# Reading a nanobody interface with a B3/B4 domain protein

The starting design is a 118-residue nanobody set against a B3/B4 tRNA-binding domain-containing protein from Desulfovibrio. Its three CDR loops and part of its framework meet a patch of helices and loops.

Target sequence: MSVPSFTRPIIRPDADILARVPGLCLGCLVHEVEVEPSRPDCQAYLDDELAPRLVARMEGEPLSQWPNLGPSRASCKACGKDPGRYRISSEALYRRLKQGKGLYAINSVVDANNIASLETGFSLGSYTLANLRGDITFRRGLPGETYEGIGKGGLNLENLPLLADALGPFGSPVSDSTRALVDDQTRICLTVIYGFDGAAPVEEALRTSAAAFARFCRCRPLCDPWCVQG

Starting nanobody: EVQLVESGGGVVQPGGSLRLSCAASGFTFSNSNMYWYRQAAGIERELIATILVRGKTRYVDSVKGRFTISRDNSENTMYLQMNSLRAEDTGLYYCARPPGYDPDADYWGQGTLVTVSS

Co-folded model of the target and the binder:
């Protein structure tokens, strides 16, 4: 008896978000994972190689000019969400490095996600696939929608570009819901690259992100990476 | 259940020294970057020192050479040795750790007061 093949989750942008963000491209990766505590090799790479390089670049080139940050901020604004109040997660990571804070040591998968975000400039979310229900829509948050954000009360999701399943919103380029967090129970991880300026930069970011997971995680891809567009 | 409890603050004359401690519980201390912040009256809280998991340290210019951050992972404790204290070092000193999954927010304790007065 053959083992059933993996079936990709279905992710669809709705008509509203496509009208507001014509360059929308969501880069998708799915890995089977064995989640580990944060790995010393990943921490060493960040501290000794990646962070110094990025800090030096930030001294010479303001974040607002970085190619994958500007379109993300502009697209959130076009959706009606103030990027100054609701900072995209990749920008937040860069700002932490500039302040000399380093990054988090969460677990091997989340740490690799954050390496990929720093390498590419894109906001990435990694999600426990088993906690999602039904097909996934990418859309703007509705008035009154919230989810429990980490370390803070509910996040106001109105107008925020976000991923939602049958249970409601679970992830965004700003912050993720606690419902779909990657933890030590996670076996299959969906990773989404939030792209707002065409497929080409996302296709490159998919390769970079896959490499980060392969280097720093016990994982294997369950399907080829793919893009979701309009 | 994350707890960060600062101690060691007090009144000291200019040029004096103090050693602050931060007792940590509710998380894996040895796998966390740790920070010291200070807040003078009427001023925003300022990050002044960082110690990374791997031992790298960073200081703002105003304390560099005078303050030393260190950690003892076996005691779940971080320290700030403050030498050559100046009146402008007066303030509340907070230890802090990075947030779990939210990159915009650190967790910090209730603070310990340092007063440098002649």
């Amino acid at each position: 008896m053959s083992v059933p093949s993996f079936t990709r989750p279905i992710i669809r942008p709705d008509a509203d978000i496509l009208a507001r963000v014509p360059g929308l491209c969501l880069g998708c990766l799915v890995h089977e994972v064995e989640v580990e505590p944060s790995r010393p090799d990943c921490q060493a790479y960040l501290d000794d190689e990646l962070a110094p390089r990025l800090v030096a670049r930030m001294e010479g080139e303001p974040l607002s000019q970085w190619p994958n940050l500007g379109p993300s901020r502009a697209s959130c604004k076009a959706c009606g969400k103030d990027p100054g109040r609701y900072r995209i997660s990749s920008e937040a990571l860069y700002r932490r490095l500039k302040q000399g804070k380093g990054l988090y040591a969460i677990n091997s998968v989340v740490d690799a996600n954050n390496i990929a975000s720093l390498e590419t400039g894109f906001s990435l979310g990694s999600y426990t696939l088993a906690n999602l229900r039904g097909d996934i829509t990418f859309r703007r948050g509705l008035p009154g929608e919230t989810y429990e954000g980490i370390g803070k009360g509910g996040l106001n999701l109105e107008n925020l570009p976000l991923l939602a399943d049958a249970l409601g919103p679970f992830g965004s380029p700003v912050s993720d819901s606690t419902r779909a967090l990657v933890d030590d129970q996670t076996r299959i991880c969906l990773t989404v690259i939030y792209g707002f300026d065409g497929a080409a930069p996302v296709e490159e970011a998919l390769r970079t992100s896959a490499a980060a997971f392969a280097r720093f995680c016990r994982c294997r891809p369950l399907c080829d990476p793919w893009c979701v567009q309009g | 259940e994350v707890q960060l409890v600062e101690s060691g603050g007090g009144v000291v004359q200019p040029g004096g020294s103090l050693r602050l401690s931060c007792a940590a519980s509710g998380f894996t201390f040895s796998n966390s970057n740790m920070y010291w912040y200070r807040q003078a009256a009427g001023i925003e809280r300022e990050l002044i020192a960082t110690i990374l998991v791997r031992g790298k340290t960073r200081y703002v210019d105003s304390v560099k050479g005078r303050f030393t951050i260190s950690r003892d992972n076996s005691e779940n404790t971080m320290y700030l040795q403050m030498n050559s204290l100046r009146a402008e070092d007066t303030g509340l000193y907070y230890c802090a750790r990075p947030p779990g999954y939210d990159p915009d927010a650190d967790y910090w304790g209730q603070g310990t007061l340092v007063t440098v007065s002649s």

Numbering runs sequentially along each chain and follows no antibody scheme. Binder residues N33, Y35, Y37, L47 and D106 surround target K101. CDR2 reaches a helix bearing target D47 and D48, while CDR3 lies against target Y104. All structures and effects on binding here are computational predictions, and none has been measured.

## 1. Mutant R54S

Binder R54, in CDR2, forms salt bridges with target D47 and D48 and rests against Q43 and A44. Following R54S, the complex is predicted to be less stable. The mutant has no reliable pose, but serine plausibly lacks both the reach and the charge to engage the acidic pair.

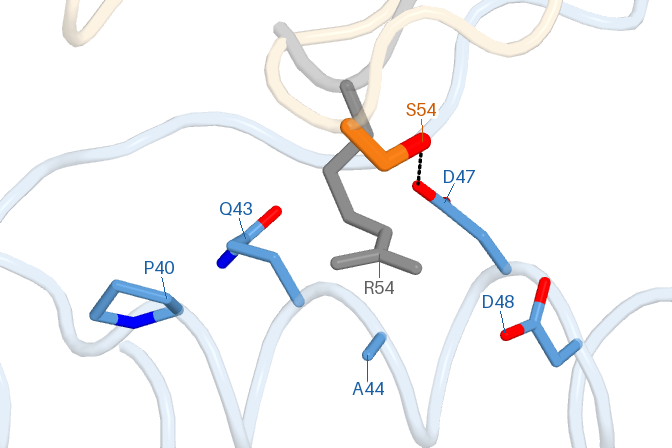
R54S beside target Q43, A44, D47 and D48, with the old side chain gray, the new one orange and target residues blue. In every panel, a dashed line is a polar contact in that particular model; the description keeps to bonds found in a majority of the models.

## 2. Mutant Y101A

Binder Y101, in CDR3, lies against target I106, V110, I150 and L181 and hydrogen-bonds to the V182 backbone. With Y101A, the modelled association seems to hold.

Alanine keeps only the I150 contact, and binder T50 loses its hydrogen bond to the target G100 backbone. The ring apparently contributes less than its contacts suggest. A tie leaves the start as the running best.

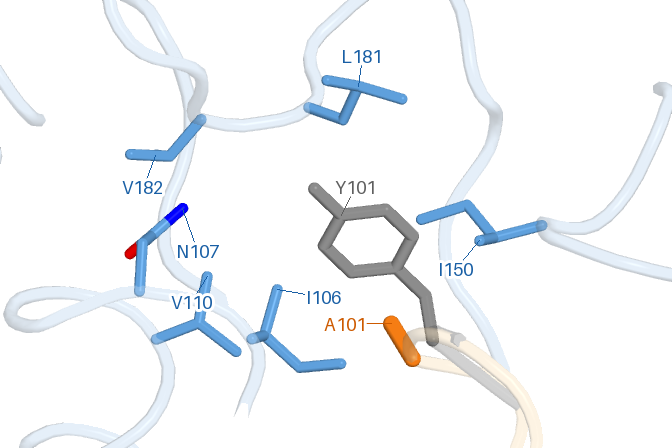
Y101A among target I106, V110, I150, L181 and V182.

## 3. Mutant V53S

Binder V53, in CDR2, only grazes target Q43. Carrying V53S, the nanobody is expected to bind about as before. Serine grazes the same residue, so this position probably adds little either way. The edit is not kept.

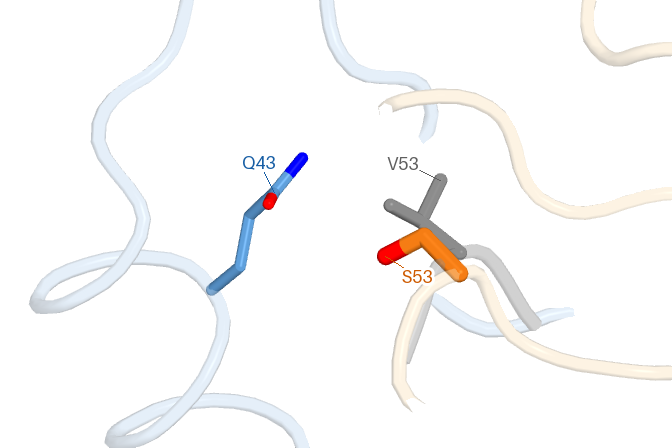
V53S next to target Q43.

## 4. Mutant N33D

Binder N33, in CDR1, hydrogen-bonds to the backbone of target K101 and L103. The N33D variant's predicted affinity is lower than that of the running best.

Its placement is uncertain, so the reason must be inferred. Asparagine can donate hydrogen bonds to backbone carbonyls, whereas the similarly sized, negatively charged aspartate cannot.

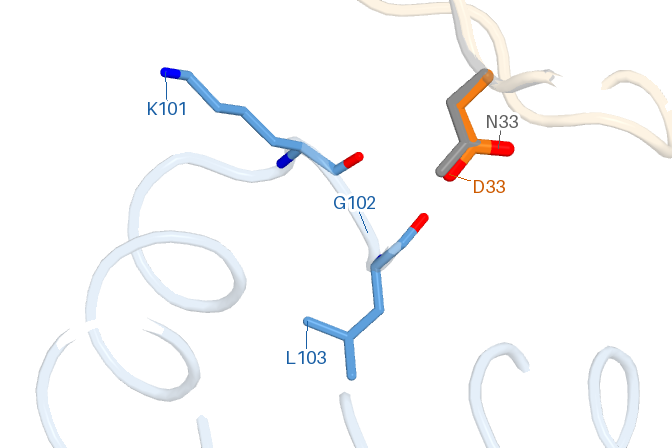
N33D laid onto the earlier pose, with target K101, G102 and L103.

## 5. Mutant L52T

Binder L52, in CDR2, lightly touches target D47, K101 and G102. Following L52T, the computed complex is less stable. No dependable pose emerges, and such faint contacts explain little. Leucine may cover the edge of the site or support its own loop better than threonine does.

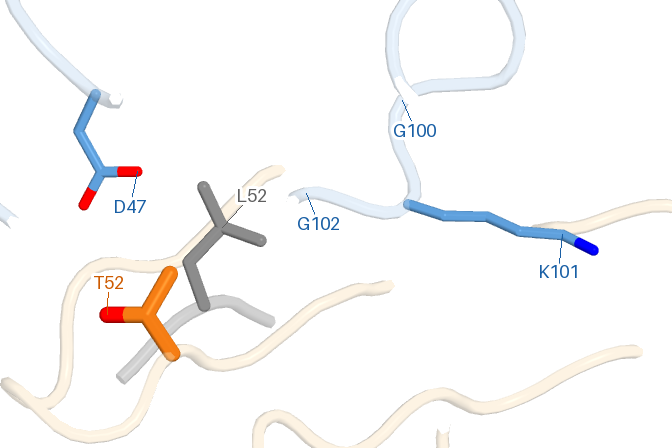
L52T near target D47, G100, K101 and G102.

## 6. Mutant R58L

Binder R58, in CDR2, hydrogen-bonds to the backbone of target Q99 and leans on target G100. With R58L, the predicted association seems to deteriorate. The new contacts cannot be assigned, but a purely nonpolar side chain is probably a poor partner for this stretch of polar backbone.

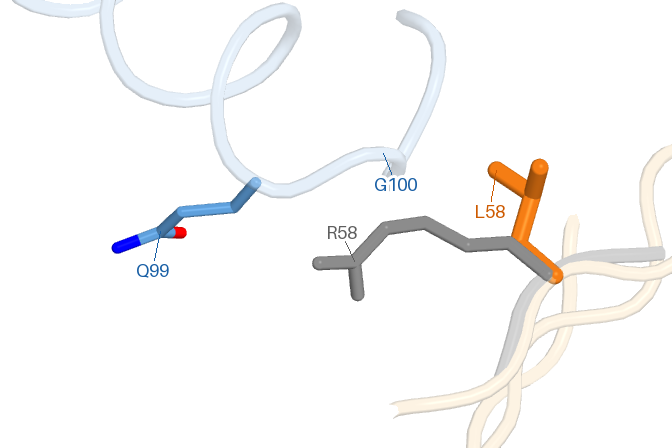
R58L overlaid on the earlier pose, beside target Q99 and G100.

## 7. Mutant N31D

Binder N31, in CDR1, just brushes target A105. Carrying N31D, the nanobody is predicted to bind less readily. It cannot be placed with confidence. The added charge may be unwelcome here, although the original contact does not account for the loss.

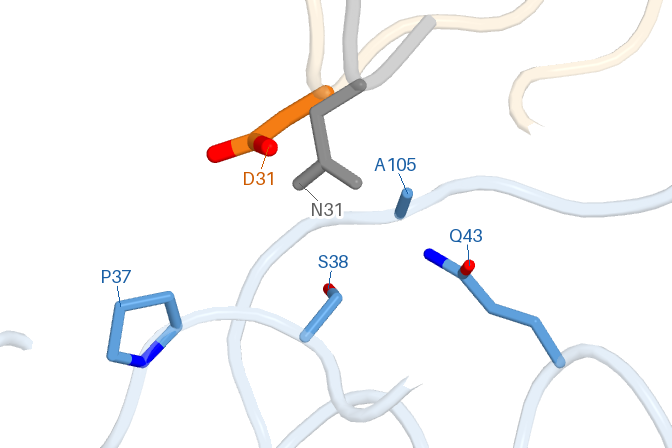
N31D with target P37, S38, Q43 and A105.

## 8. Mutant R54Y

This edit replaces the binder arginine that pairs with target D47 and D48. Compared with the running best, still the starting design, the R54Y variant has lower computed affinity.

Its pose is unresolved. Since small serine and bulky tyrosine both fall short, positive charge is the likely missing ingredient.

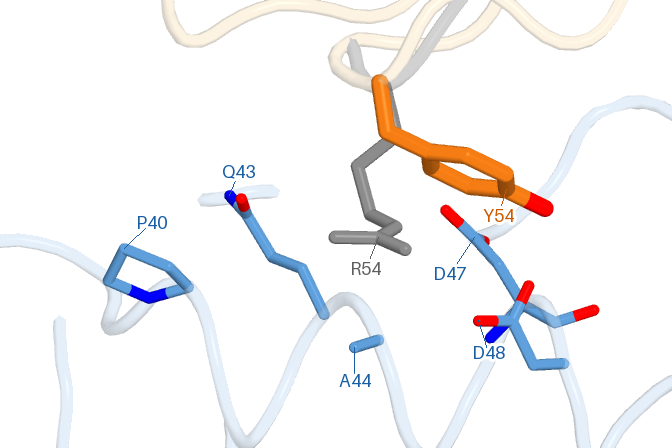
R54Y laid onto the earlier pose, facing target Q43, A44, D47 and D48.

## 9. Mutant G100R

Binder G100, in CDR3, makes only glancing contact with target Y104 and I106. Following G100R, the complex is predicted to be more stable, and this mutant becomes the running best.

The arginine lies against target Y104 and forms a backbone hydrogen bond with it, while binder P103 loses its contact with that tyrosine. The gain may come from covering the ring, from restraining a flexible glycine position, or from both.

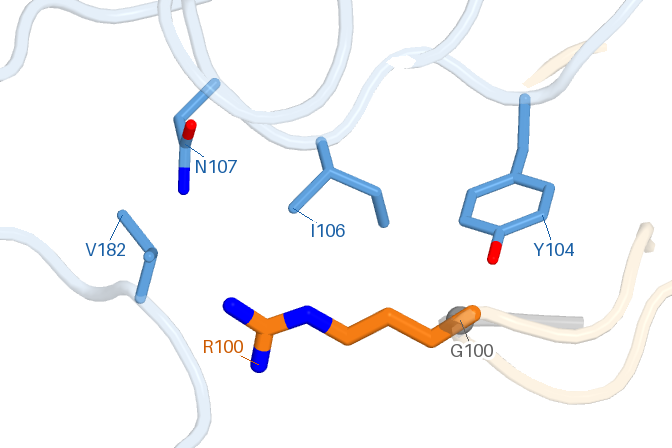
G100R beside target Y104, I106, N107 and V182.

## 10. Mutant D106E

In the design now carrying G100R, binder D106 of CDR3 forms salt bridges with target R96 and K101. With D106E, the modelled association seems to weaken.

Glutamate keeps both bridges. Elsewhere, binder R58 gains packing and a hydrogen bond with target Q99, but binder R100 no longer rests on target Y104. The extra methylene may shift CDR3, so conserving charge need not conserve fit.

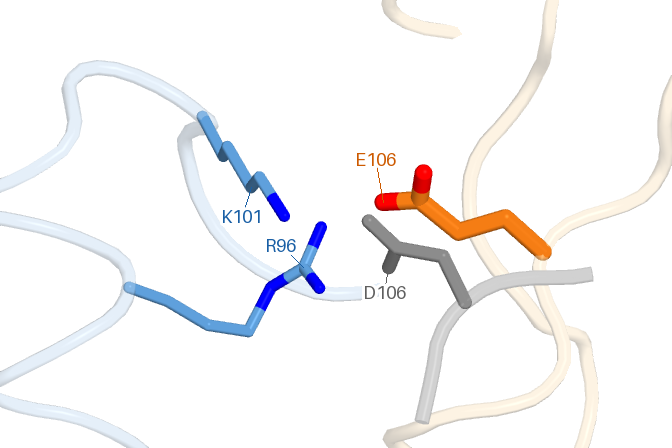
D106E with target R96 and K101.

## 11. Mutant Y35W

Binder Y35, in CDR1, hydrogen-bonds to target R96 and the K101 backbone, and also presses against K101. Carrying Y35W, the nanobody is expected to bind far less readily. There is no trustworthy pose to inspect. Tryptophan lacks the hydroxyl, and its larger ring probably crowds a closely fitted site.

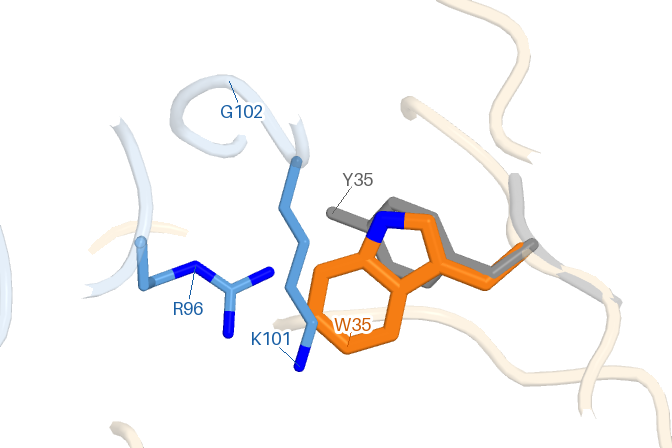
Y35W overlaid on the earlier pose, with target R96, K101 and G102.

## 12. Mutant Y101F

In the running best, binder Y101 contacts target I150 and L181 and makes a backbone hydrogen bond to target Y104. The Y101F variant's predicted affinity is about the same.

Phenylalanine settles against target T178 and L181. Together with the alanine result, this suggests that neither hydroxyl nor ring is essential. Tyrosine stays.

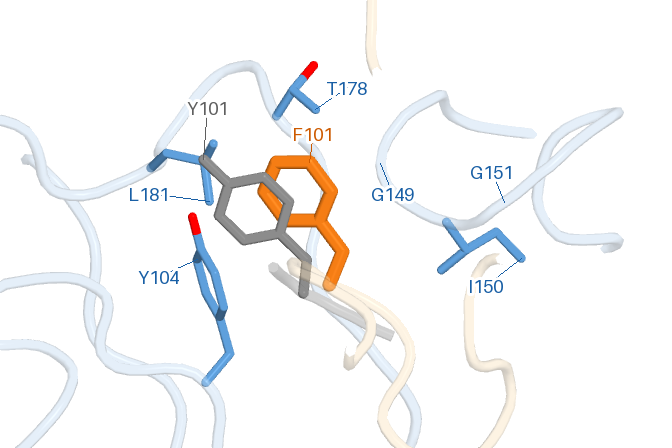
Y101F among target Y104, I150, T178 and L181.

## 13. Mutant Y35F

This edit removes the hydroxyl through which binder Y35 bonds to target R96 and the K101 backbone. Following Y35F, the modelled complex is less stable.

The ring still meets target K101, but both hydrogen bonds disappear, as does the packing of binder R100 against target Y104. Both substitutions at this position point to a need for a well-placed hydroxyl, with tryptophan's bulk perhaps adding a further penalty.

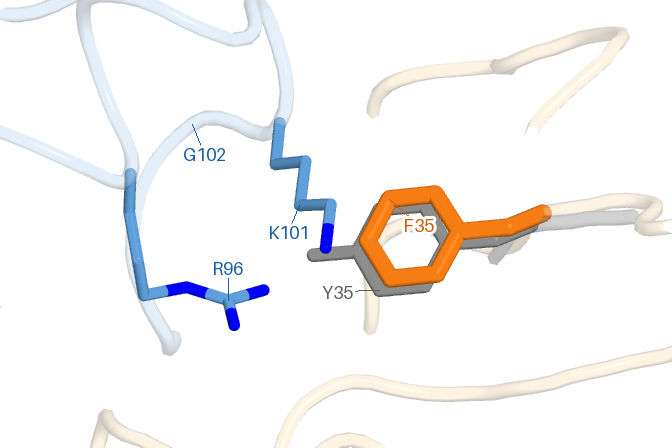
Y35F beside target R96, K101 and G102.

## 14. Mutant R58N

Binder R58 now rests on target G100, without its original hydrogen bond to Q99. With R58N, the predicted association seems to improve, and the edit joins G100R in the running best.

Asparagine only skims target G100, but binder T50 gains packing against target G100 and K101. Binder R54 also shifts its packing from target Q43 to D47. Leucine was unfavorable here, so shortening alone seems insufficient. A small polar side chain may let CDR2 settle while still suiting the nearby backbone.

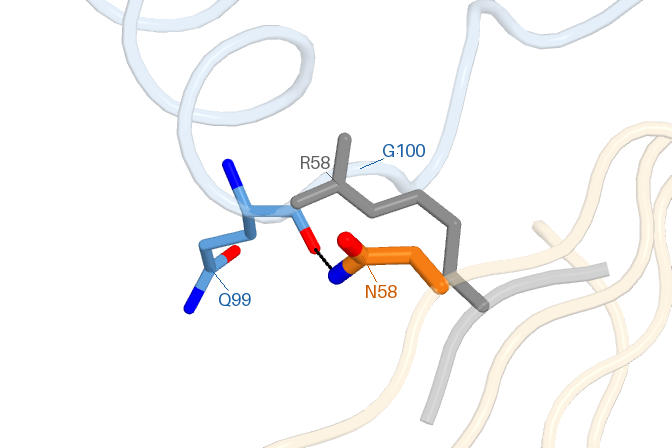
R58N next to target Q99 and G100.

## 15. Mutant P99D

Binder P99, in CDR3, sits against target Y104. The P99D variant's computed affinity is higher than that of the running best, and the edit is kept.

Aspartate makes only faint contact with target Y104 and G151. Binder D104 gains packing against target R87, binder R54 moves its packing from target D47 back to Q43, and binder R100 loses contact with target I106. These exchanges do not clearly explain the gain, though removing proline may let CDR3 adjust.

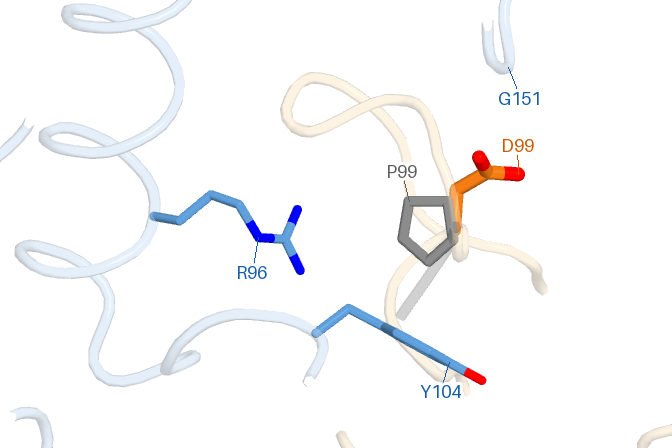
P99D with target R96, Y104 and G151.

## The resulting design

The overall best is G100R/R58N/P99D, predicted to bind far better than the start, with a confidently modelled interface.

Final nanobody: EVQLVESGGGVVQPGGSLRLSCAASGFTFSNSNMYWYRQAAGIERELIATILVRGKTNYVDSVKGRFTISRDNSENTMYLQMNSLRAEDTGLYYCARPDRYDPDADYWGQGTLVTVSS

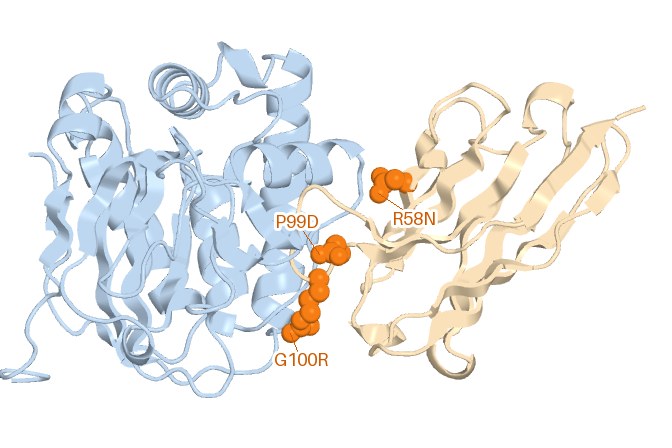
The whole final complex, with the target pale blue, the binder pale orange and the side chains changed by G100R/R58N/P99D as orange spheres.

## What this target wants from a binder

The predictions favor a precise polar fit around target R96 and K101. On the binder, this means a hydrogen-bond donor at N33, a hydroxyl-bearing ring at Y35 and a short acid at D106. Binder Y37, L47 and T50 also contact this patch, and binder D104 pairs with target R87, though these positions were not varied.

In CDR2, they favor leucine at 52, a positive charge at 54 facing the target's acidic helix, and a small polar residue at 58, where asparagine ends up hydrogen-bonded to the target G100 backbone. In CDR3, they favor arginine at 100 against target Y104, and aspartate over proline at 99. Binder positions 53 and 101 tolerate the substitutions tried.

The predictions argue against enlarging binder Y35 or removing its hydroxyl, lengthening D106, neutralizing R54, and placing threonine at 52, leucine at 58, or aspartate at 31 or 33.